Fitting a helical minibinder to a ribosomal protein acetylating enzyme

A patch of protein surface that mixes greasy side chains with charged ones poses two problems at once. A binder must cover the nonpolar groups closely enough to exclude water, while leaving the polar groups either solvated or suitably paired. The site considered here, on the ribosomal protein acetylating enzyme of Fructilactobacillus florum, is of this mixed kind, and the binder is a helical protein of 71 residues.

Target sequence: MSPIKIDHELSLRLPDVASDAPALFAQLAASRTTIAKWLPWADQITSPEQEATFLRMSKQDRGLLLVITADQRPVGMVSFNRFMNEQREAEVGYWLGNQVTGRGIMHRSLQALCEYGFANYPLEKIWVKVAVDNVASNAVVRGAGFQLKTVKPQALELHGRFHDENWWLLQATDFKPKRVSEKG

Starting binder sequence: MEREREIYERIRREFREGKLNFFEAAEGILGLNEALEILEEAEKTEETEKLKEKVDDLADEIMDNFFRLNR

Co-folded model of the target and the binder:
């Protein structure tokens, strides 16, 4: 898979485990409290070696995990965590280091992942599931063109407590007819 | 190929029983998948392809468990 170039500063690419694991671990460690609040797995990666094991595993499973690079530096990840092939659906996960938030990076990265997914996989639907109270993540998903489809009560367990979960949907048909400015 | 099948069954059992954490299970899967890729390059068989698909299924289960917020 060739890198997905979003613009001059931003791209998505497959992990280079040796170089990316230390860099991504540093981003994760610097942002751990914020990330782990909503993504408890972040607490399970406590060394660059564990990050490397995770990256190797992500290349063996049937998901797709891409490193977000800003100015050629790894700053986070976007992924199709799960393909539901019989349903022609996928579920997305993501995270970004705290020092690079507020620059539209995740918004653009999520759009690029979805564009790649619809173009390269037989997908009809892409889902993002976000805790209702995760204001920043819900704003990213809405800004990327997802439609809130349903709210699932108590669907998400975080740190021993259940949370309501927004199920956001992007359909292939909605993605293709987005060019409103081209009418005419 | 019998050794590779036995390794798969042990990883699957021990992971589901909670005896392996994510990293222990992942190292087992990575090693097993490397062995199966070598066997497949030497001789592509229906048996090897079938076990490789089972290993892929287990890898998906291990990753899904890691990402699940209620685990």
């Amino acid at each position: 898979m060739s890198p997905i170039k979003i613009d001059h500063e931003l791209s998505l690419r497959l992990p280079d485990v040796a170089s990316d694991a230390p860099a991504l671990f540093a981003q994760l460690a610097a942002s751990r409290t914020t990330i782990a609040k909503w993504l408890p797995w972040a607490d399970q990666i406590t060394s660059p070696e564990q990050e490397a094991t995770f990256l190797r595993m992500s290349k063996q499973d049937r998901g797709l995990l891409l490193v977000i690079t800003a100015d050629q530096r790894p700053v986070g990840m976007v992924s199709f965590n799960r393909f539901m092939n019989e349903q022609r659906e996928a579920e997305v996960g993501y995270w970004l280091g705290n020092q690079v938030t507020g620059r539209g990076i995740m918004h653009r990265s999520l759009q690029a992942l979805c564009e790649y997914g619809f173009a390269n996989y037989p997908l009809e639907k892409i889902w993002v599931k976000v805790a209702v109270d995760n204001v920043a993540s819900n704003a990213v998903v809405r800004g990327a063109g997802f439609q809130l489809k349903t709210v699932k009560p108590q669907a998400l367990e975080l740190h021993g407590r259940f949370h309501d979960e927004n199920w956001w949907l992007l359909q292939a048909t909605d993605f293709k007819p987005k060019r409103v400015s081209e009418k005419g | 190929m019998e050794r590779e099948r036995e390794i798969y069954e042990r990883i699957r059992r021990e992971f589901r029983e909670g005896k392996l954490n994510f990293f222990e299970a992942a190292e087992g899967i990575l090693g097993l998948n490397e062995a199966l890729e070598i066997l497949e390059e030497a001789e592509k068989t229906e048996e090897t392809e079938k076990l490789k698909e089972k290993v892929d299924d287990l890898a998906d289960e291990i990753m899904d468990n890691f990402f699940r917020l209620n685990r």

All structures here are predictions, and every verdict on binding is computed from them, not measured.

The target presents Trp41, Phe54 and Met57 on helices, with Ile45 on a loop. Around them lie the polar Gln44, Gln50, Thr53, Gln60 and Asn81, and the charged Arg56, Asp61, Arg62 and Arg82. The binder meets this surface with its second and third helices. All mutations are in the binder, and each trial is made from, and compared with, the best design so far.

The first trial is I62T, in the third helix, where the binder's Ile62 rests against the target's Met57. Swapped into the starting design, the mutation does not appreciably alter predicted binding. Threonine still reaches Met57, probably because it keeps a branched shape and a methyl group. With no clear gain, isoleucine stays.

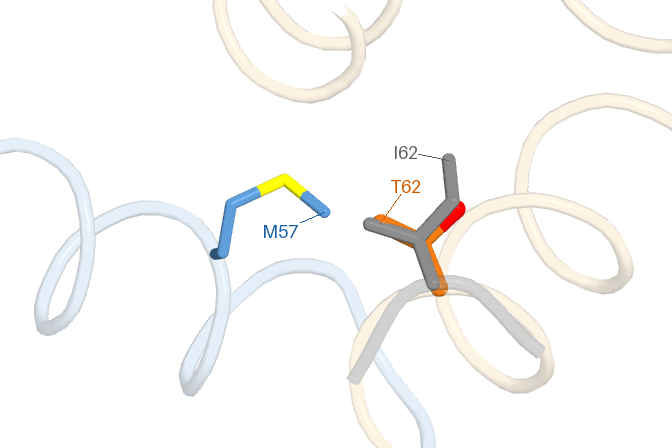
I62T beside the target's Met57, with the old side chain in gray, the new one in orange and target residues in blue. These views use one predicted model apiece and draw its polar contacts as dashes; the text goes by what most predictions agree on, which may be fewer bonds.

The second trial is A26M/D64W. The binder's Ala26 lies against the target's Met57, and its Asp64 forms a salt bridge with the target's Arg82. As far as predicted binding goes, the pair is severely detrimental. No reliable bound arrangement emerges, so there are no new contacts to inspect. Both replacements add bulk, and methionine may not fit where alanine sits so close to the target, but either could be responsible.

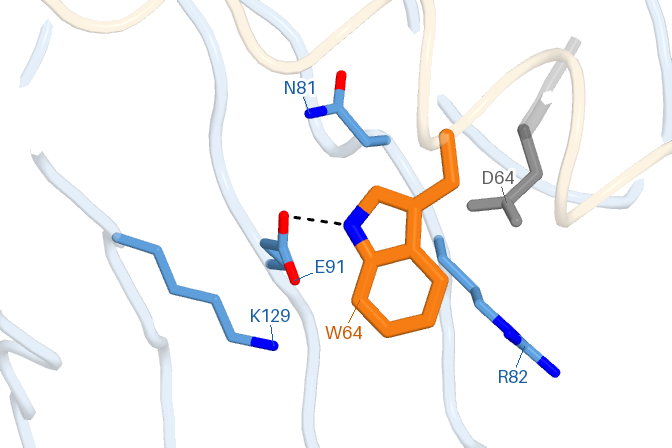
D64W with the target's Asn81, Arg82, Glu91 and Lys129.

Next, F22M/F67I replaces two aromatic rings. The binder's Phe22 covers the target's Phe54 and Met57, while Phe67 touches the target's Phe54 and Asn81. Under these mutations, modelled binding is worse. Met22 contacts the target's Gln44 instead of the hydrophobic pair, and Ile67 keeps Phe54 and reaches Trp41 but leaves Asn81. Uncovering the hydrophobic pair is a plausible cost, although the two effects cannot be separated.

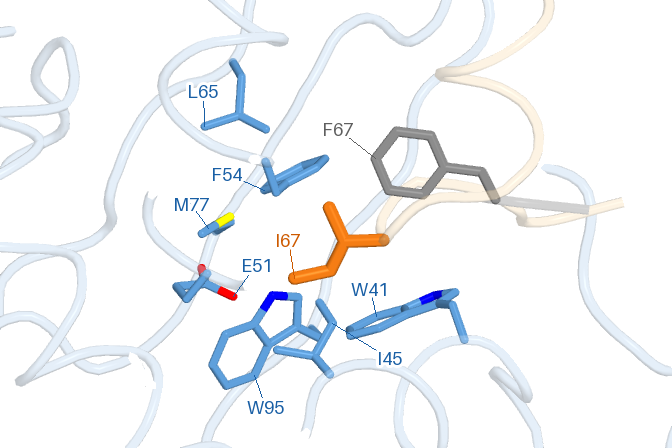
F67I near the target's Trp41, Ile45 and Phe54, with the old binder laid onto the new pose.

L69F alters the binder's tail, where Leu69 only grazes the target's Pro40 and Glu157. The change leaves predicted binding about where it was. Phenylalanine grazes the same residues, which suggests that a larger hydrophobic group has little to bury itself against here. It is not kept.

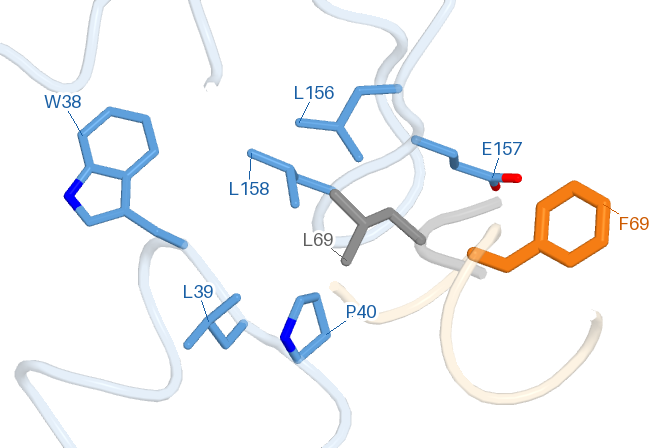
L69F with nearby target residues, including Leu39, Pro40 and Glu157.

F23L/L30T changes two positions on the second helix. The binder's Phe23 spans the target's Gln44, Ile45, Gln50 and Thr53, and Leu30 lies across the target's Arg56, Met57 and Gln60. For computed binding, the combination is detrimental. Leu23 retains only Gln50 and Thr53, and Thr30 makes no lasting contact. Both side chains are smaller than those they replace, so lost coverage at either position, or both, is the likely cause.

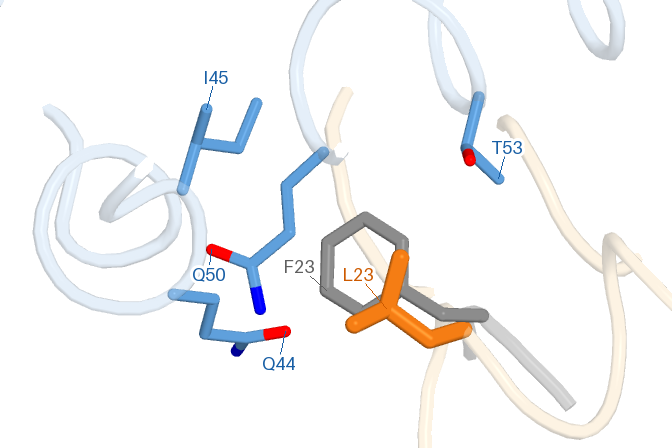
F23L with the target's Gln44, Ile45, Gln50 and Thr53.

R71I replaces the binder's C-terminal arginine, which just brushes the target's Gln44. Under this mutation, predicted binding is essentially unaffected. Ile71 settles against the target's Leu39, Tyr94 and Ser137, while the binder's Leu30 and Asn33 lose contact with the target's Gln60. The gains and losses may cancel, or a mobile chain end may simply contribute little. Arginine remains.

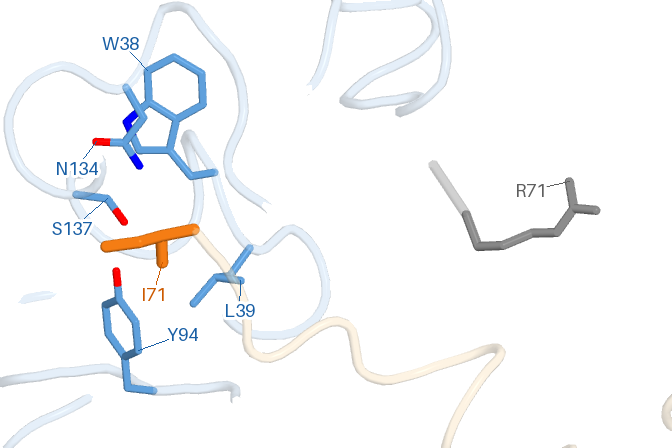
R71I near the target's Leu39, Tyr94 and Ser137, with the old binder laid onto the new pose.

D56F/F66N adds one ring to the third helix and removes another. The binder's Asp56 is in marginal contact with the target's Gln60 and Arg62, whereas Phe66 nestles among the target's Trp41, Gln44, Ile45 and Phe54. Together, the mutations impair modelled binding. The binder shifts, and although Phe56 lies against the target's Gln60, Asp61 and Arg62, Asn66 only skims Trp41 and Gln44. A small amide is a poor substitute for a ring in such nonpolar surroundings, making F66N the likelier, though unproven, cause.

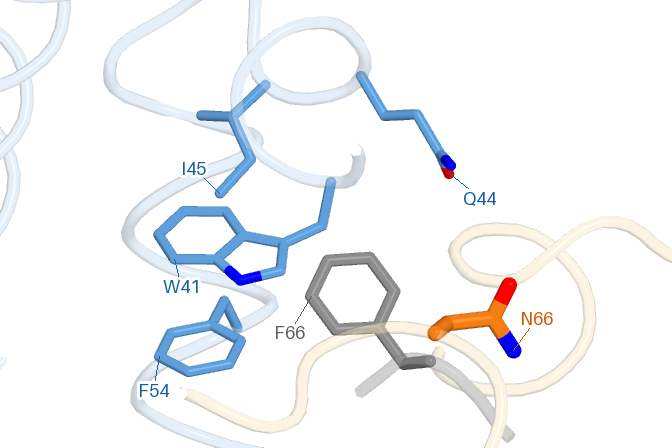
F66N with the target's Trp41, Gln44, Ile45 and Phe54.

L30K changes only the binder's Leu30, which covers the target's Arg56, Met57 and Gln60. As far as predicted binding goes, lysine is detrimental. It finds no stable partner, the binder moves, and the neighboring Ile29 and Asn33 lose their hold on the target's Met57 and Gln60, respectively. The position probably needs nonpolar bulk, and a positive charge beside the target's Arg56 may add repulsion.

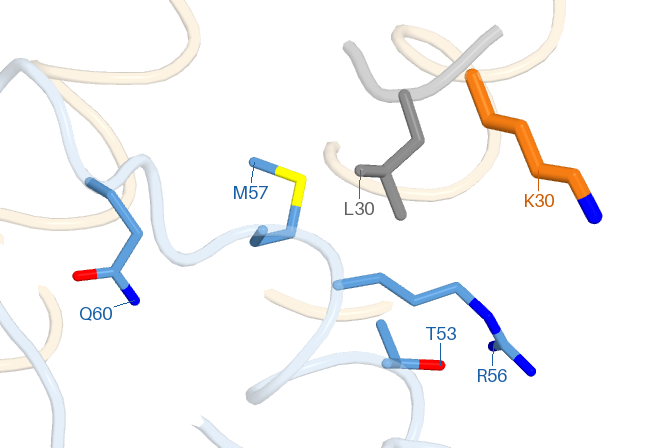
L30K with the target's Thr53, Arg56, Met57 and Gln60.

D56K reverses the charge of the binder's Asp56, at the fringe of the target's Gln60 and Arg62. Under this mutation, predicted binding is much better, and the variant becomes the best design so far. Lys56 lies along Arg62, which also gains a salt bridge and a backbone hydrogen bond with the binder's Glu53. The binder's Ile29 reaches the target's Gln60, while Leu30 leaves Met57.

A lysine beside an arginine is a surprising way to improve a design. One possible explanation is that position 56 sits among the binder's acidic Glu53, Asp57 and Asp60, so lysine relieves their crowded negative charge while its methylene groups supply packing. The Glu53 salt bridge alone is unlikely to account for the gain, since it also appears in earlier variants that are no better or worse.

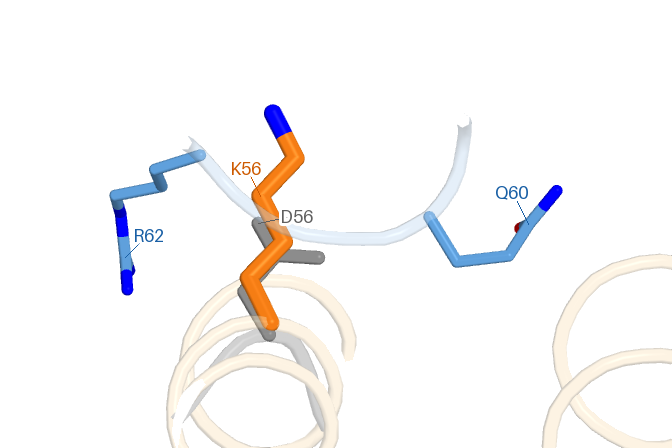
D56K with the target's Gln60 and Arg62.

With Lys56 carried forward, A59R enlarges the binder's Ala59, which sits against the target's Gln60 and Asp61. The mutation greatly impairs predicted binding. Arg59 does form a salt bridge with Asp61, but the binder shifts: its Phe22 leaves the target's Phe54 and Met57 for Trp41 and Gln44, and its Phe23 loses Ile45. The long side chain appears to buy an ion pair at the expense of hydrophobic packing elsewhere.

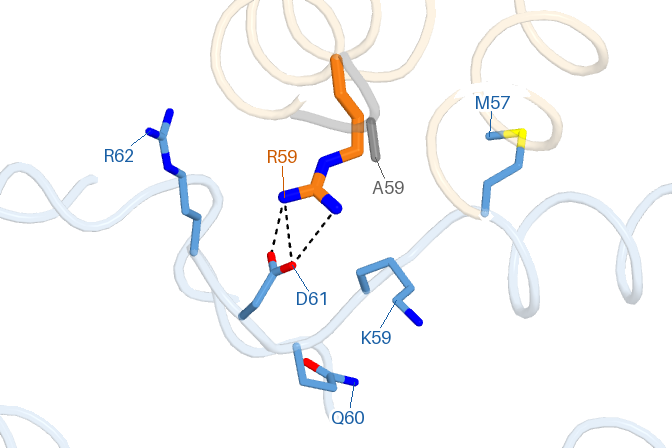
A59R with target residues including Gln60, Asp61 and Arg62.

F22L/R71N alters the binder's Phe22, seated on the target's Phe54 and Met57, and Arg71, which now lies near the like-charged Arg82 of the target. For modelled binding, the pair is strongly detrimental. Leu22 makes only a glancing contact with the target's Gln44, and Asn71 brushes loosely along residues such as Tyr94 and Lys129. Position 22 is the stronger suspect, since position 71 has tolerated a change and Met22 also left the hydrophobic pair, but neither mutation is tested alone.

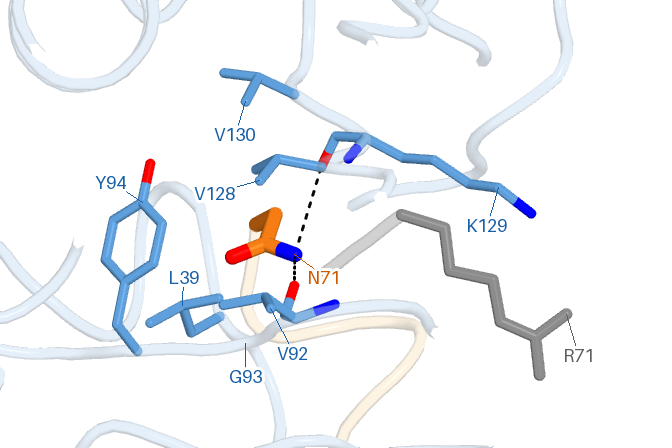
R71N near the target's Leu39, Tyr94 and Lys129, with the old binder laid onto the new pose.

In I29R/D64A, the binder's Ile29 starts out against the target's Met57 and Gln60, while Asp64 now scarcely reaches the target's Arg82. Under these mutations, predicted binding is far worse, and no dependable complex is obtained. Forcing a charged group against Met57 could be costly, and seems a likelier cause than removing a marginal aspartate, though there is no bound structure to confirm it.

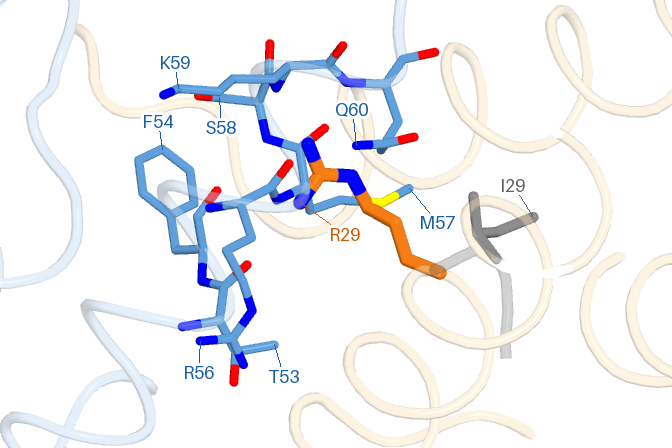
I29R near the target's Arg56, Met57 and Gln60, with the variant laid onto the earlier design's pose.

L30I/F67L exchanges hydrophobic residues on both contact helices. The binder's Leu30 touches the target's Arg56 and Gln60, and Phe67 touches the target's Trp41, Phe54 and Asn81. Swapped into the best design so far, the pair boosts predicted binding, and both mutations are carried forward. The new side chains keep the same partners, and the binder's Glu27 adds packing against the target's Thr53. A subtly better fit is possible, but the contacts do little to explain the gain or assign it to either mutation.

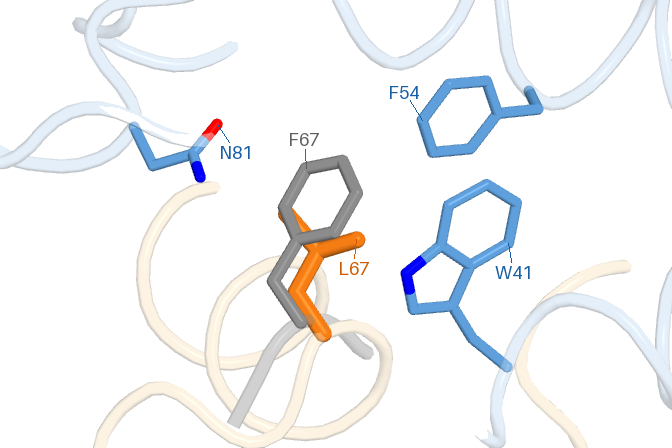
F67L with the target's Trp41, Phe54 and Asn81.

D64L/N70P changes the binder's Asp64 and Asn70, neither of which has a persistent target contact at this stage. As far as computed binding goes, the pair is roughly neutral and is not kept. Leu64 rests on the target's Arg82 and Pro70 forms a backbone hydrogen bond with it, but the binder's Asp60 loses its salt bridge to the target's Arg62, perhaps offsetting the gain. Aspartate is evidently not essential at position 64, which points toward the partner mutations in the earlier pairs, although tryptophan's bulk could still matter.

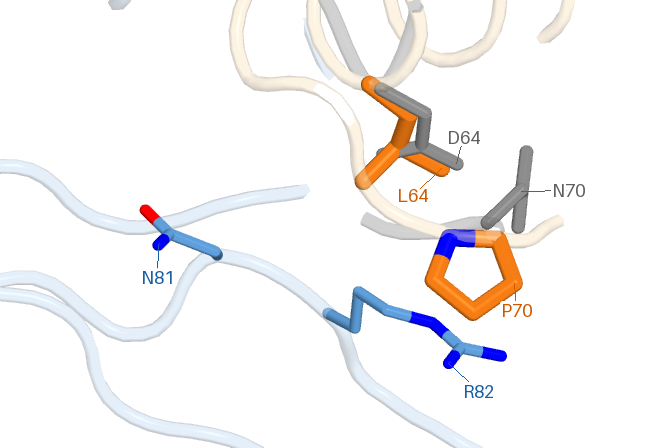
D64L/N70P with the target's Asn81 and Arg82.

R71D reverses the charge of the binder's terminal Arg71, which here has no regular partner on the target. Under this mutation, predicted binding is little changed. Aspartate finds no partner either, consistent with a loose tail whose charge matters little, and arginine is retained.

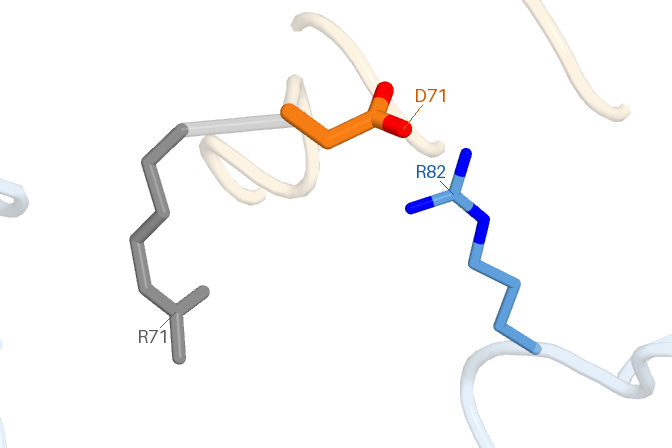
R71D and the target's Arg82, with the old binder laid onto the new pose.

E46P places proline at the start of the third helix, where the binder's Glu46 makes no sustained contact with the target. The mutation severely impairs predicted binding, leaving no credible bound arrangement. Interface contacts cannot explain this. Proline is often tolerated at the beginning of a helix, but here its rigid backbone may disturb how the two contact helices are held together.

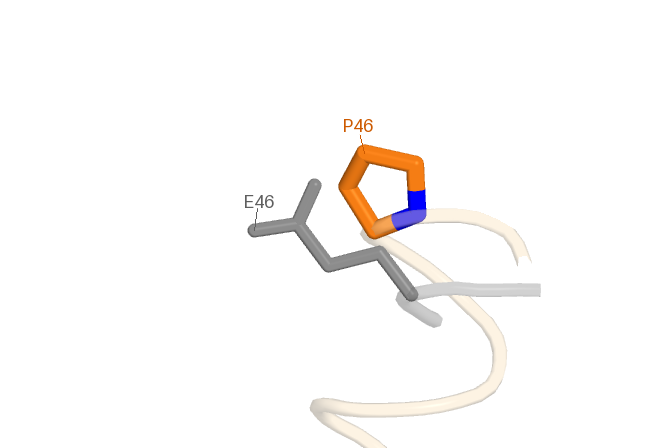
E46P, with the variant laid onto the earlier design's pose and no target residue close enough to be drawn.

N33A/D60T trims two polar side chains. The binder's Asn33 hydrogen bonds to the target's Gln60, and its Asp60, close to the target's like-charged Asp61, makes a salt bridge with Arg62 and a hydrogen bond to that residue's backbone. For predicted binding, the combination is about neutral and is not adopted. Ala33 hardly reaches Gln60, and Thr60 keeps only the backbone hydrogen bond. Relief of repulsion may balance the lost interactions, or these peripheral contacts may be worth little.

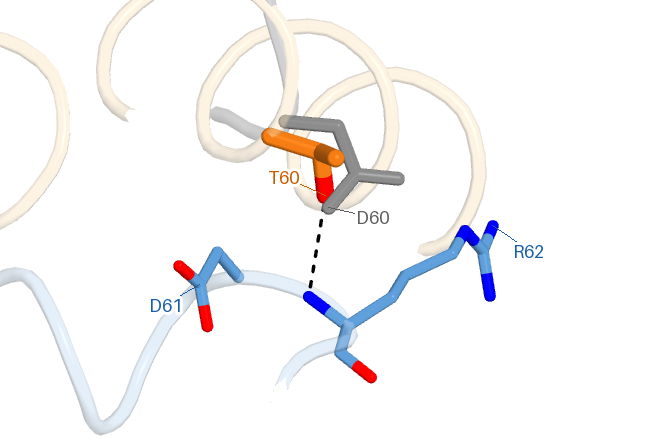
D60T with the target's Asp61 and Arg62.

The best design overall carries L30I/D56K/F67L. It has a confidently modelled interface and is predicted to bind far better than the starting design.

Final binder sequence: MEREREIYERIRREFREGKLNFFEAAEGIIGLNEALEILEEAEKTEETEKLKEKVKDLADEIMDNFLRLNR

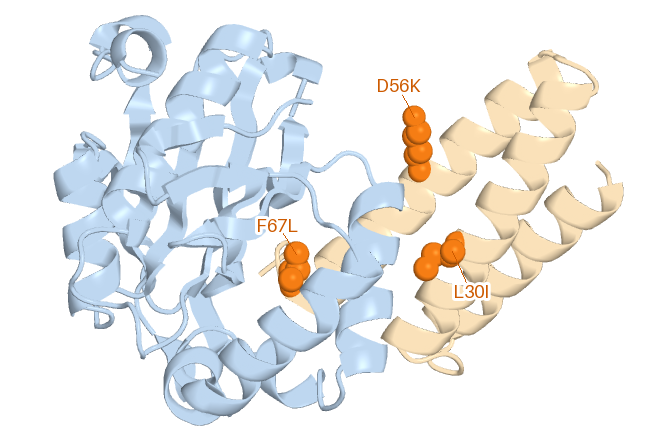
The final complex, with the target in pale blue, the binder in pale orange and the side chains that differ from the start as orange spheres.

The predictions favor a binder that keeps the target's Trp41, Ile45, Phe54 and Met57 covered with nonpolar side chains. That means phenylalanine at binder positions 22, 23 and 66, supported by Ile29, Met63 and Leu67, although the evidence for the rings comes from paired mutations and Met63 is untested. Position 30 favors a branched hydrophobic residue against the target's Arg56 and Gln60. Alanine appears suited to the close approach at position 59, and probably at 26.

At the polar edge, the predictions favor lysine at binder position 56, with the acidic Glu53, Asp57 and Asp60 around the target's Arg62. Positions 33, 60, 62 and 64 allow some variation, and the tail offers no clear gain. The changes to avoid are shrinking the central aromatic residues, placing positive charge at position 30 and probably 29, introducing proline at 46, and adding a salt bridge that pulls the binder off its hydrophobic contacts.